# Side chains at a designed interface with a DUF1311 protein

The target is a DUF1311 domain-containing protein from Alphaproteobacteria.

Target sequence: MGVAKMKSHIRGVAMVIFLGLMTALPTAAQDVREATDACLSEKIETEAQLLGCVTKALAPCMLEPSDMNSSATLCFRGKIEAFEAGIKLGVSQLSDRATNEAFKLINIELKYDMLSGLLQCDRMEELAAAFSKYGAEAIQRQKAQCRATTLGLSYARLTLRAQEF

Starting minibinder: DLIEKMAEVLRIIAKKHPNLEKYVDNFIKEARRAAGDPEHVKELGKFYYELMVSQAGEVDEEAEKAYKEVMA

Co-folded model of the target and the binder:
């Protein structure tokens, strides 16, 4: 995989739209996609590097103190919404630019990656609750982090694939 | 005032389920950090209300009525 460079169309469109609406909207959601995009503009050659970009972008939520679990959870949920919006936009843009065959295959990859990852987050929650290792707040935080990471990876991979067109 | 109104809702649940009182304390702590943002305080309140209902295994009708009034 060569240099994964986010063209300004995604970053610019997202920044322009959110800047025009910032007086009433949470800006932290857009910051996570911008941080992810900036990291992706470096040379990304491995899945570990891709995950690194996502975890770096999620660091503000991960750094919430261990006794602020609901704040961390809500932070992750905001990032989930931002990644979901980015995925929706990216799929729309890809459908316009890719061949029908490439779009079909990329859309299949996206669907199954998201489904598999999100279901695993649910299983992790169920197992954590069954073993009573952590309090319910911490389990919700862990689940929200798992979901944010899953959607962040889906977003990042889609973003890199879109650069081929 | 919003924080105290929501805390009173959560206390209705905690009175019947004393093992959940720690969540009232946690709500108050986290909501105080967000006190300048009433929408965020409501989000924290929703998080703890849903968590406490789930942990209690029931919906207390008095708490639910009070919750809906605070969230209106």
């Amino acid at each position: 995989m060569g240099v994964a460079k986010m063209k300004s169309h995604i970053r610019g469109v997202a920044m322009v739209i959110f800047l025009g609406l910032m007086t009433a909207l949470p800006t932290a959601a857009q910051d996570v996609r911008e941080a992810t995009d900036a990291c992706l503009s470096e040379k990304i050659e491995t899945e570990a590097q891709l995950l690194g970009c996502v975890t770096k972008a999620l660091a503000p939520c991960m750094l919430e103190p261990s006794d602020m679990n609901s704040s961390a959870t809500l932070c992750f949920r905001g990032k989930i919404e931002a990644f979901e919006a980015g995925i929706k936009l990216g799929v729309s843009q890809l459908s316009d630019r890719a061949t029908n065959e490439a779009f079909k295959l990329i859309n299949i990859e996206l669907k199954y990656d998201m489904l598999s990852g999100l279901l695993q987050c649910d299983r992790m929650e169920e197992l954590a609750a069954a073993f009573s290792k952590y309090g319910a707040e911490a389990i919700q935080r862990q689940k929200a982090q798992c979901r944010a990471t899953t959607l962040g990876l889906s977003y990042a991979r889609l973003t890199l694939r879109a650069q081929e067109f | 005032d919003l924080i105290e109104k929501m805390a009173e809702v959560l206390r209705i649940i905690a009175k019947k389920h004393p093992n959940l009182e720690k969540y009232v304390d946690n709500f108050i702590k986290e909501a105080r950090r967000a006190a300048g943002d009433p929408e965020h305080v409501k989000e924290l309140g929703k998080f703890y209300y849903e968590l406490m209902v789930s942990q209690a295994g029931e919906v207390d009708e008095e708490a639910e009525k009070a919750y809906k009034e605070v969230m209106a």

Every structure and outcome here comes from computational prediction, with no laboratory measurement behind it.

## 1. N26->Y and K29->Y

On binder helix 2, N26 hydrogen-bonds to target E137, while K29 makes a salt bridge and a backbone hydrogen bond with target D67. The candidate is a far poorer predicted binder than the start, which remains the working design. No reliable complex emerges. Two bulky rings may fit badly here, and tyrosine cannot replace the lysine's charge.

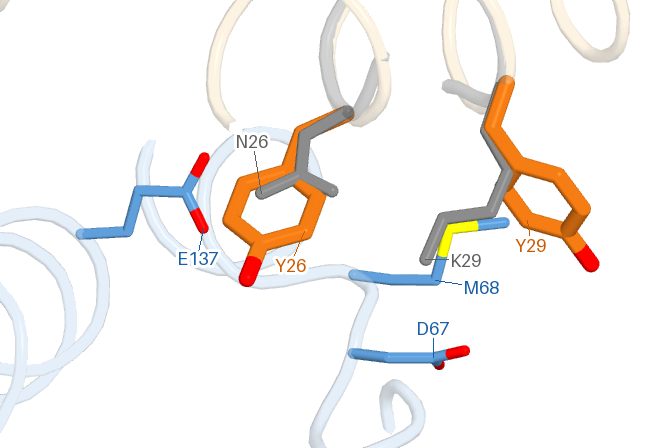
K29->Y and N26->Y overlaid on the earlier pose near D67, M68 and E137, with old side chains gray, new ones orange and target residues blue. The close-ups each come from a single predicted structure, whose polar contacts are dashed; the description keeps to bonds found in a majority of the models.

## 2. E30->Q and S54->K

Binder E30, on helix 2, packs against target M68 and S70 and hydrogen-bonds to S70 and S71, close to the like-charged E137. S54, on binder helix 3, has no lasting contact. The pair is predicted to be neutral and is not kept.

K54 gains a salt bridge to target E125. Q30 bonds to S71 and the D67 backbone, but its bonds to S70 are gone, as is binder K29's backbone bond. Gains and losses may cancel.

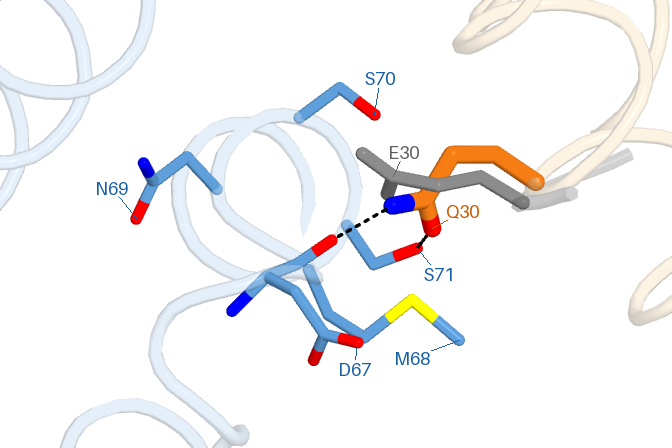
E30->Q beside target D67, M68, S70 and S71.

## 3. N26->V and E30->Q

Binder N26 bonds to target E137, and E30 to target S70 and S71. This candidate underperforms badly in silico, and its placement is uncertain. Since Q30 was tolerated in candidate 2, suspicion falls on valine, which has no side-chain hydrogen bond to offer and is less suited to helices than many residues.

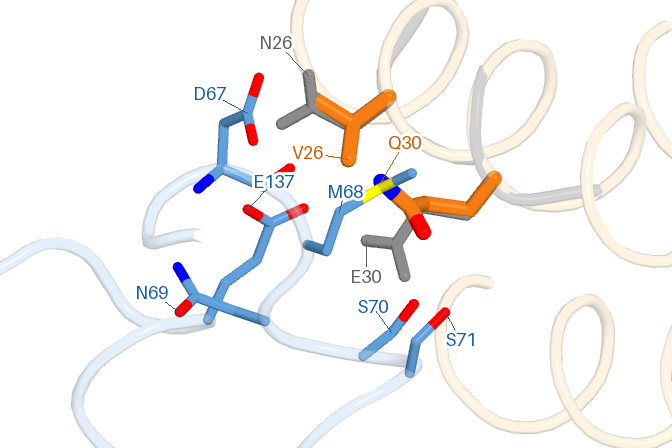
E30->Q and N26->V overlaid on the earlier pose near target M68, S70, S71 and E137.

## 4. R33->P and Y48->R

R33, on binder helix 2, forms a salt bridge with target E64 and rests on M68. Y48, on helix 3, packs against and hydrogen-bonds to target S70 and E137. Together the substitutions are predicted to be strongly deleterious, leaving no dependable pose. Proline removes the charge and tends to break helices, which could mask any effect of R48.

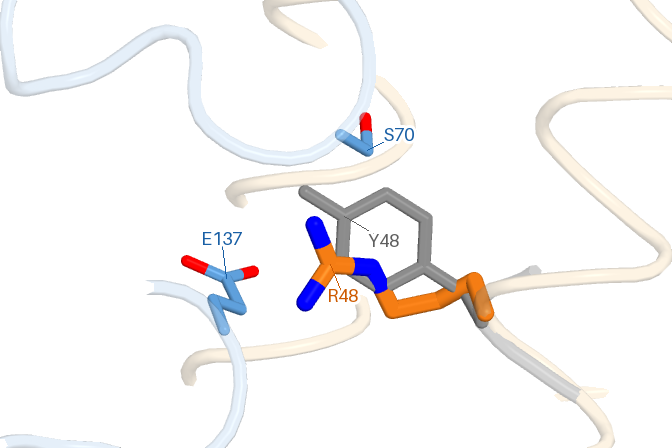
Y48->R overlaid on the earlier pose near target S70 and E137.

## 5. E30->Q and Y48->I

Binder E30 and Y48 both hydrogen-bond to target S70, and Y48 also bonds to E137. The candidate is a much better predicted binder and becomes the working design.

I48 keeps only the packing on S70. Q30 bonds to the backbone of S70 and S71, to the S71 side chain, and now to E137. Elsewhere, binder Y23 gains a bond to the target A136 backbone and F47 reaches target R77, while K29 loses its backbone bond to D67.

A plausible reading is that removing tyrosine frees E137 to pair with glutamine, whose amide can donate a hydrogen bond where glutamate repelled. That would explain why Q30 brought no gain in candidate 2, although neither substitution is tested alone.

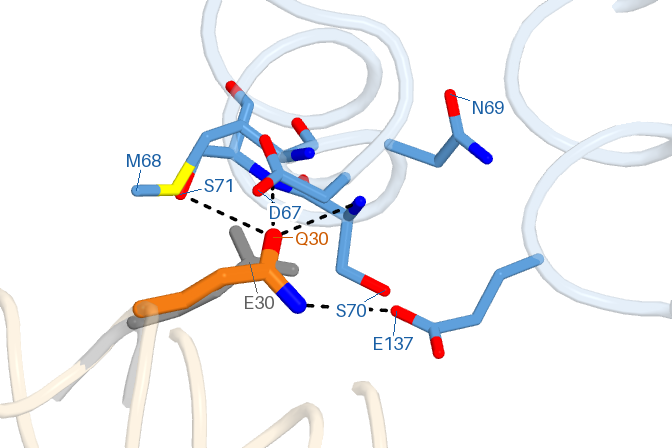
E30->Q among target M68, S70, S71 and E137.

## 6. F47->I and S54->K

On binder helix 3, F47 spreads across target S70, T73, L74, R77 and Q140, while S54 makes no consistent contact. The candidate outperforms the working design in silico, and both substitutions are carried forward.

I47 touches just T73 and L74, and K54 again pairs with target E125. The added charge pair may help, or a compact side chain may let the helix settle better. K54 was also part of a neutral pair, so the credit cannot be assigned.

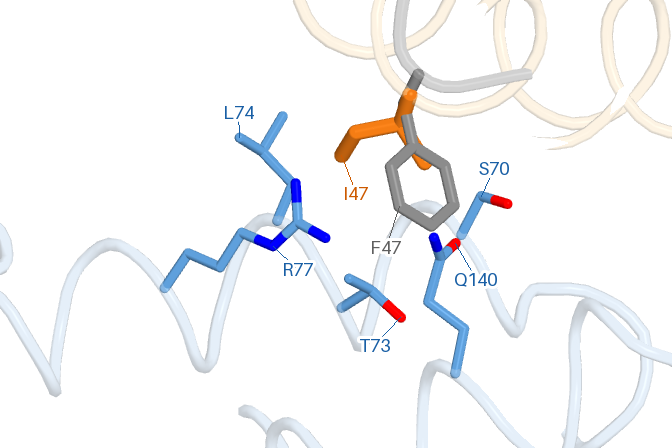
F47->I facing target S70, T73, L74, R77 and Q140.

## 7. Q30->I and I47->L

Binder Q30 bonds to target S70, S71 and E137, and I47 lies against T73 and L74. The result is a poorer predicted binder, so the working design stands.

I30 packs on M68, S70 and S71 without hydrogen bonds, and L47 adds a contact with S70. Binder K29 and R33 gain bonds to the D67 backbone and S71, respectively, but K29's packing on D67, H40's on L74 and the K54 salt bridge disappear. Greasy packing probably cannot replace the glutamine's polar network, though L47 may contribute.

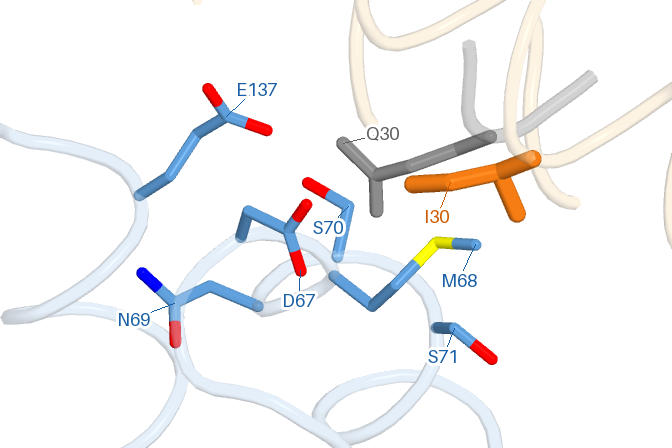
Q30->I near target M68, S70, S71 and E137.

## 8. Q30->E and I47->E

Binder Q30 donates a hydrogen bond to target E137, and I47 covers T73 and L74. Making both acidic is predicted to be highly deleterious, with no credible binding arrangement. The start accommodated E30, so a charge against the nonpolar L74 may be the larger problem, compounded by renewed repulsion from E137.

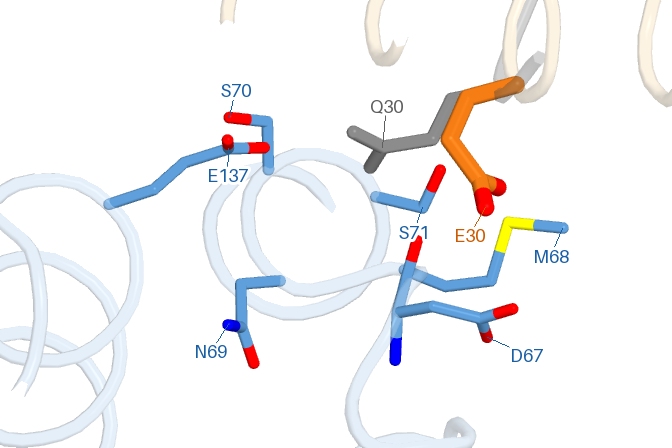
Q30->E overlaid on the earlier pose near target S70, S71 and E137.

## 9. N26->D and Q30->H

The amides of binder N26 and Q30 both bond to target E137. This candidate underperforms severely in silico and does not dock convincingly. Aspartate would put a negative charge beside E137, and the rigid histidine ring may be unable to match glutamine's bonding geometry.

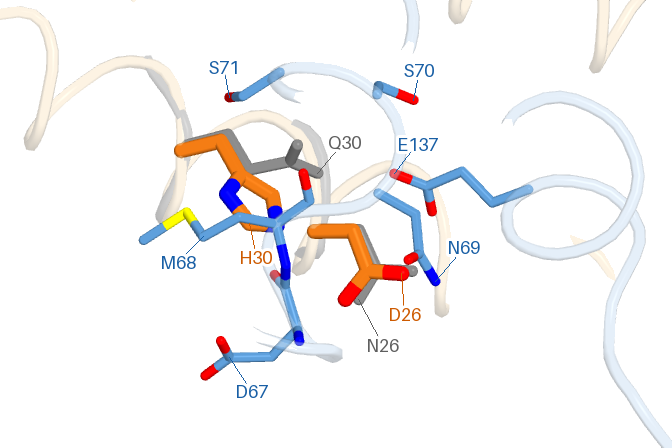
Q30->H and N26->D overlaid on the earlier pose near target S70, S71 and E137.

## 10. E43->D and L44->I

On binder helix 3, E43 touches target L74, and L44 packs against S70, S71 and L74. The predicted effect is neutral, and neither substitution is retained. D43 still reaches L74, I44 only grazes S71 and L74, and binder I47 picks up S70. These conservative changes seem to redistribute the packing at little cost.

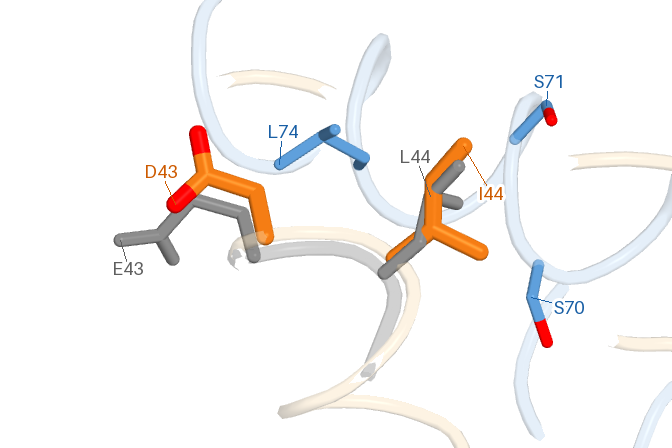
L44->I and E43->D beside target S70, S71 and L74.

## 11. Q30->A and L44->M

Binder Q30 and L44 meet the same target serines, S70 and S71, through hydrogen bonding and packing respectively. The candidate is a much poorer predicted binder, with no well-defined complex. Alanine gives up the amide's bonds and leaves a gap, which seems the likelier cause, though the longer methionine may also fit badly.

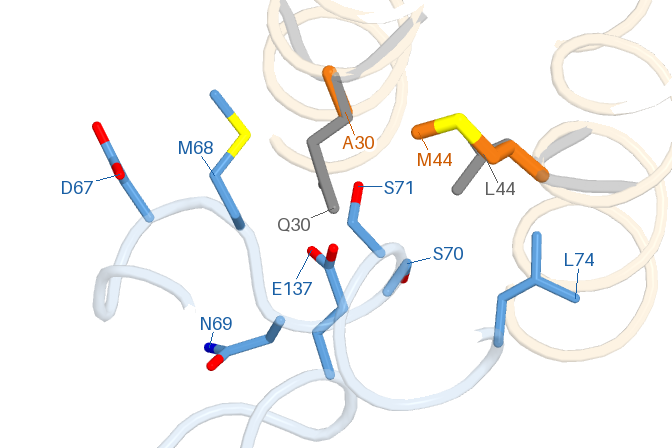
Q30->A and L44->M overlaid on the earlier pose near target S70, S71, L74 and E137.

## 12. L44->G and Q55->V

Binder L44 sits on target S70, S71 and L74, while Q55, farther along helix 3, rests on A136. In silico, the candidate underperforms by a wide margin and finds no trustworthy pose. Glycine probably empties the packing site and loosens the helix. The part played by V55 cannot be separated.

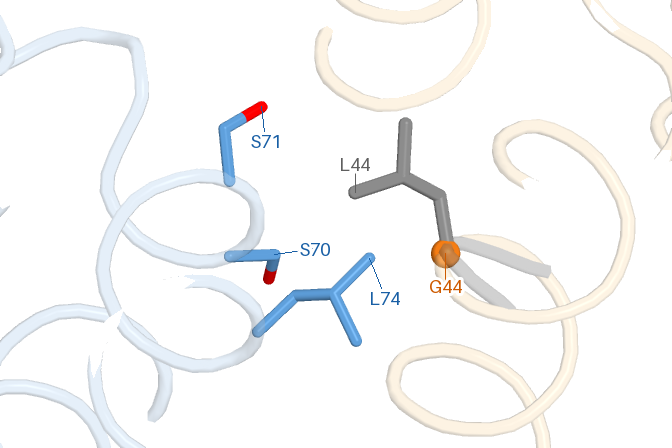
L44->G overlaid on the earlier pose near target S70, S71 and L74.

## 13. R33->K and Q55->E

Binder R33 pairs with target E64 and packs on M68, and Q55 contacts A136. These substitutions are predicted to be deleterious and are dropped.

K33 keeps M68 but loses the salt bridge, E55 only brushes A136, and binder K54 parts from target E125. Lysine may lack the reach of arginine, while the new acid could distract neighbouring K54 or be repelled by the acidic target surface.

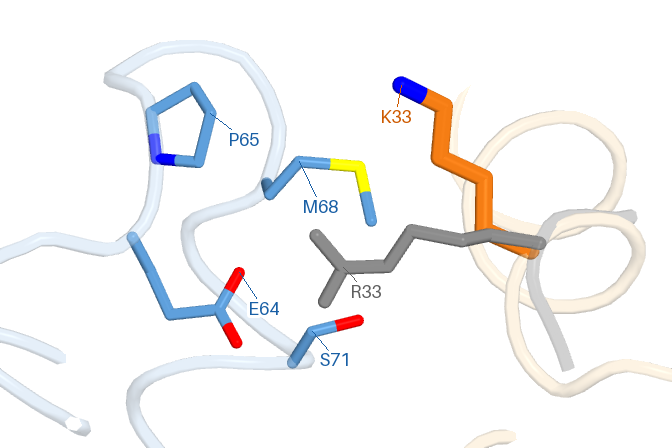
R33->K near target E64, P65, M68 and S71.

## 14. E43->D and L51->N

Binder E43 contacts target L74, and L51, on helix 3, packs against A136 and E137. A far poorer predicted binder results, its position on the target unresolved. D43 was tolerated in candidate 10, which points to N51: a small polar amide is probably a weak replacement for leucine's nonpolar packing.

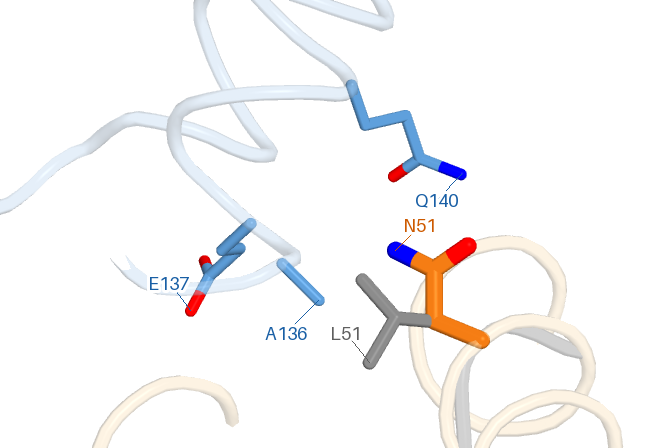
L51->N overlaid on the earlier pose near target A136, E137 and Q140.

## 15. I47->T and L51->N

One helical turn apart, binder I47 covers target T73 and L74, and L51 covers A136 and E137. The pair is predicted to be strongly deleterious, and no convincing complex forms. Both substitutions make a hydrophobic stripe more polar. This adds to the suspicion of N51 but says little about T47 alone.

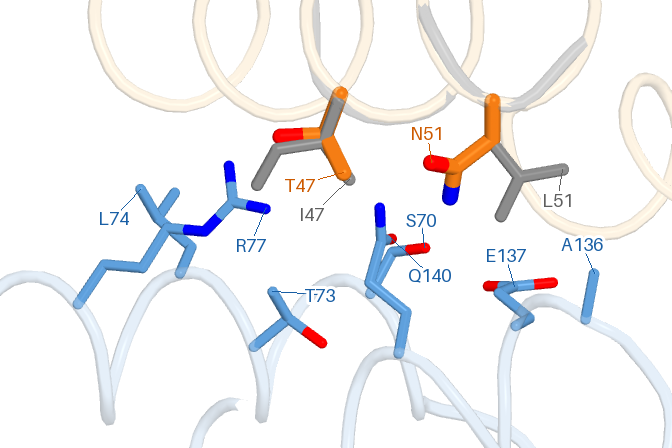
I47->T and L51->N overlaid on the earlier pose near target T73, L74, A136 and E137.

## 16. K29->R and R33->E

Binder K29 and R33 form salt bridges with target D67 and E64, respectively, and both touch M68. The candidate greatly underperforms in silico, without a reliable pose. R29 preserves its charge, so the reversal at position 33, facing an acidic loop, is the more likely cause.

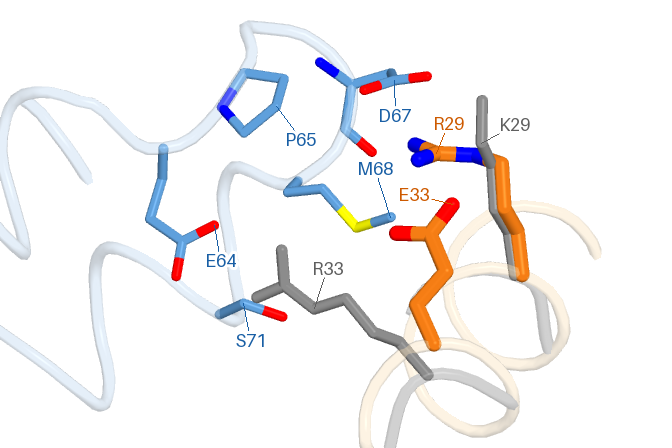
R33->E and K29->R overlaid on the earlier pose near target E64, D67 and M68.

## 17. Q30->E and R33->A

Binder Q30 bonds to target S70, S71 and E137, while R33 holds E64. This is a much poorer predicted binder, and its docking is uncertain. Adding an acid while removing a base plausibly weakens attraction to this negatively charged site.

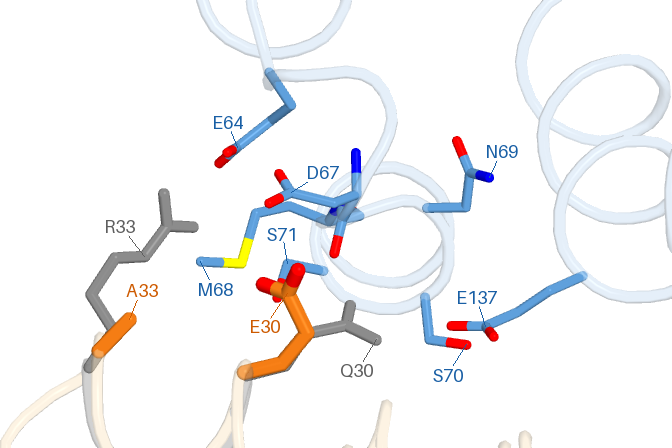
Q30->E and R33->A overlaid on the earlier pose near target E64, M68, S70 and E137.

## What this target wants from a binder

The best design is candidate 6, carrying E30->Q, F47->I, Y48->I and S54->K. It is a far better predicted binder than the start, with a confidently modelled interface.

Final sequence: DLIEKMAEVLRIIAKKHPNLEKYVDNFIKQARRAAGDPEHVKELGKIIYELMVKQAGEVDEEAEKAYKEVMA

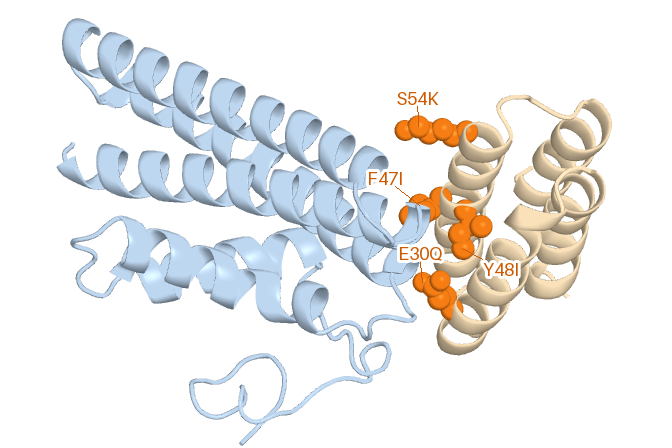
The final complex, with the target pale blue, the binder pale orange and side chains that differ from the start as orange spheres.

On binder helix 2, the predictions favor polar and basic side chains. The amides of N26 and Q30 bond to target E137, which binder Y23 also touches, and Q30 ties in S70 and S71. K29 and R33 complement target D67 and E64 while packing on M68.

On helix 3, they favor medium-sized aliphatic residues: L44, I47 and I48 over the target's S70 to L74 stretch, and L51 against A136 and E137. At the edges, binder H40 and E43 touch L74, Q55 touches A136, and K54 pairs with E125. Positions 43 and 44 tolerate conservative changes.

The predictions argue against acids at binder positions 26, 30 and 33, loss of the amides or the arginine, polar residues at 47 and 51, and proline or glycine within the contacting helices. Because every candidate changes two residues, these preferences for single positions remain inferences.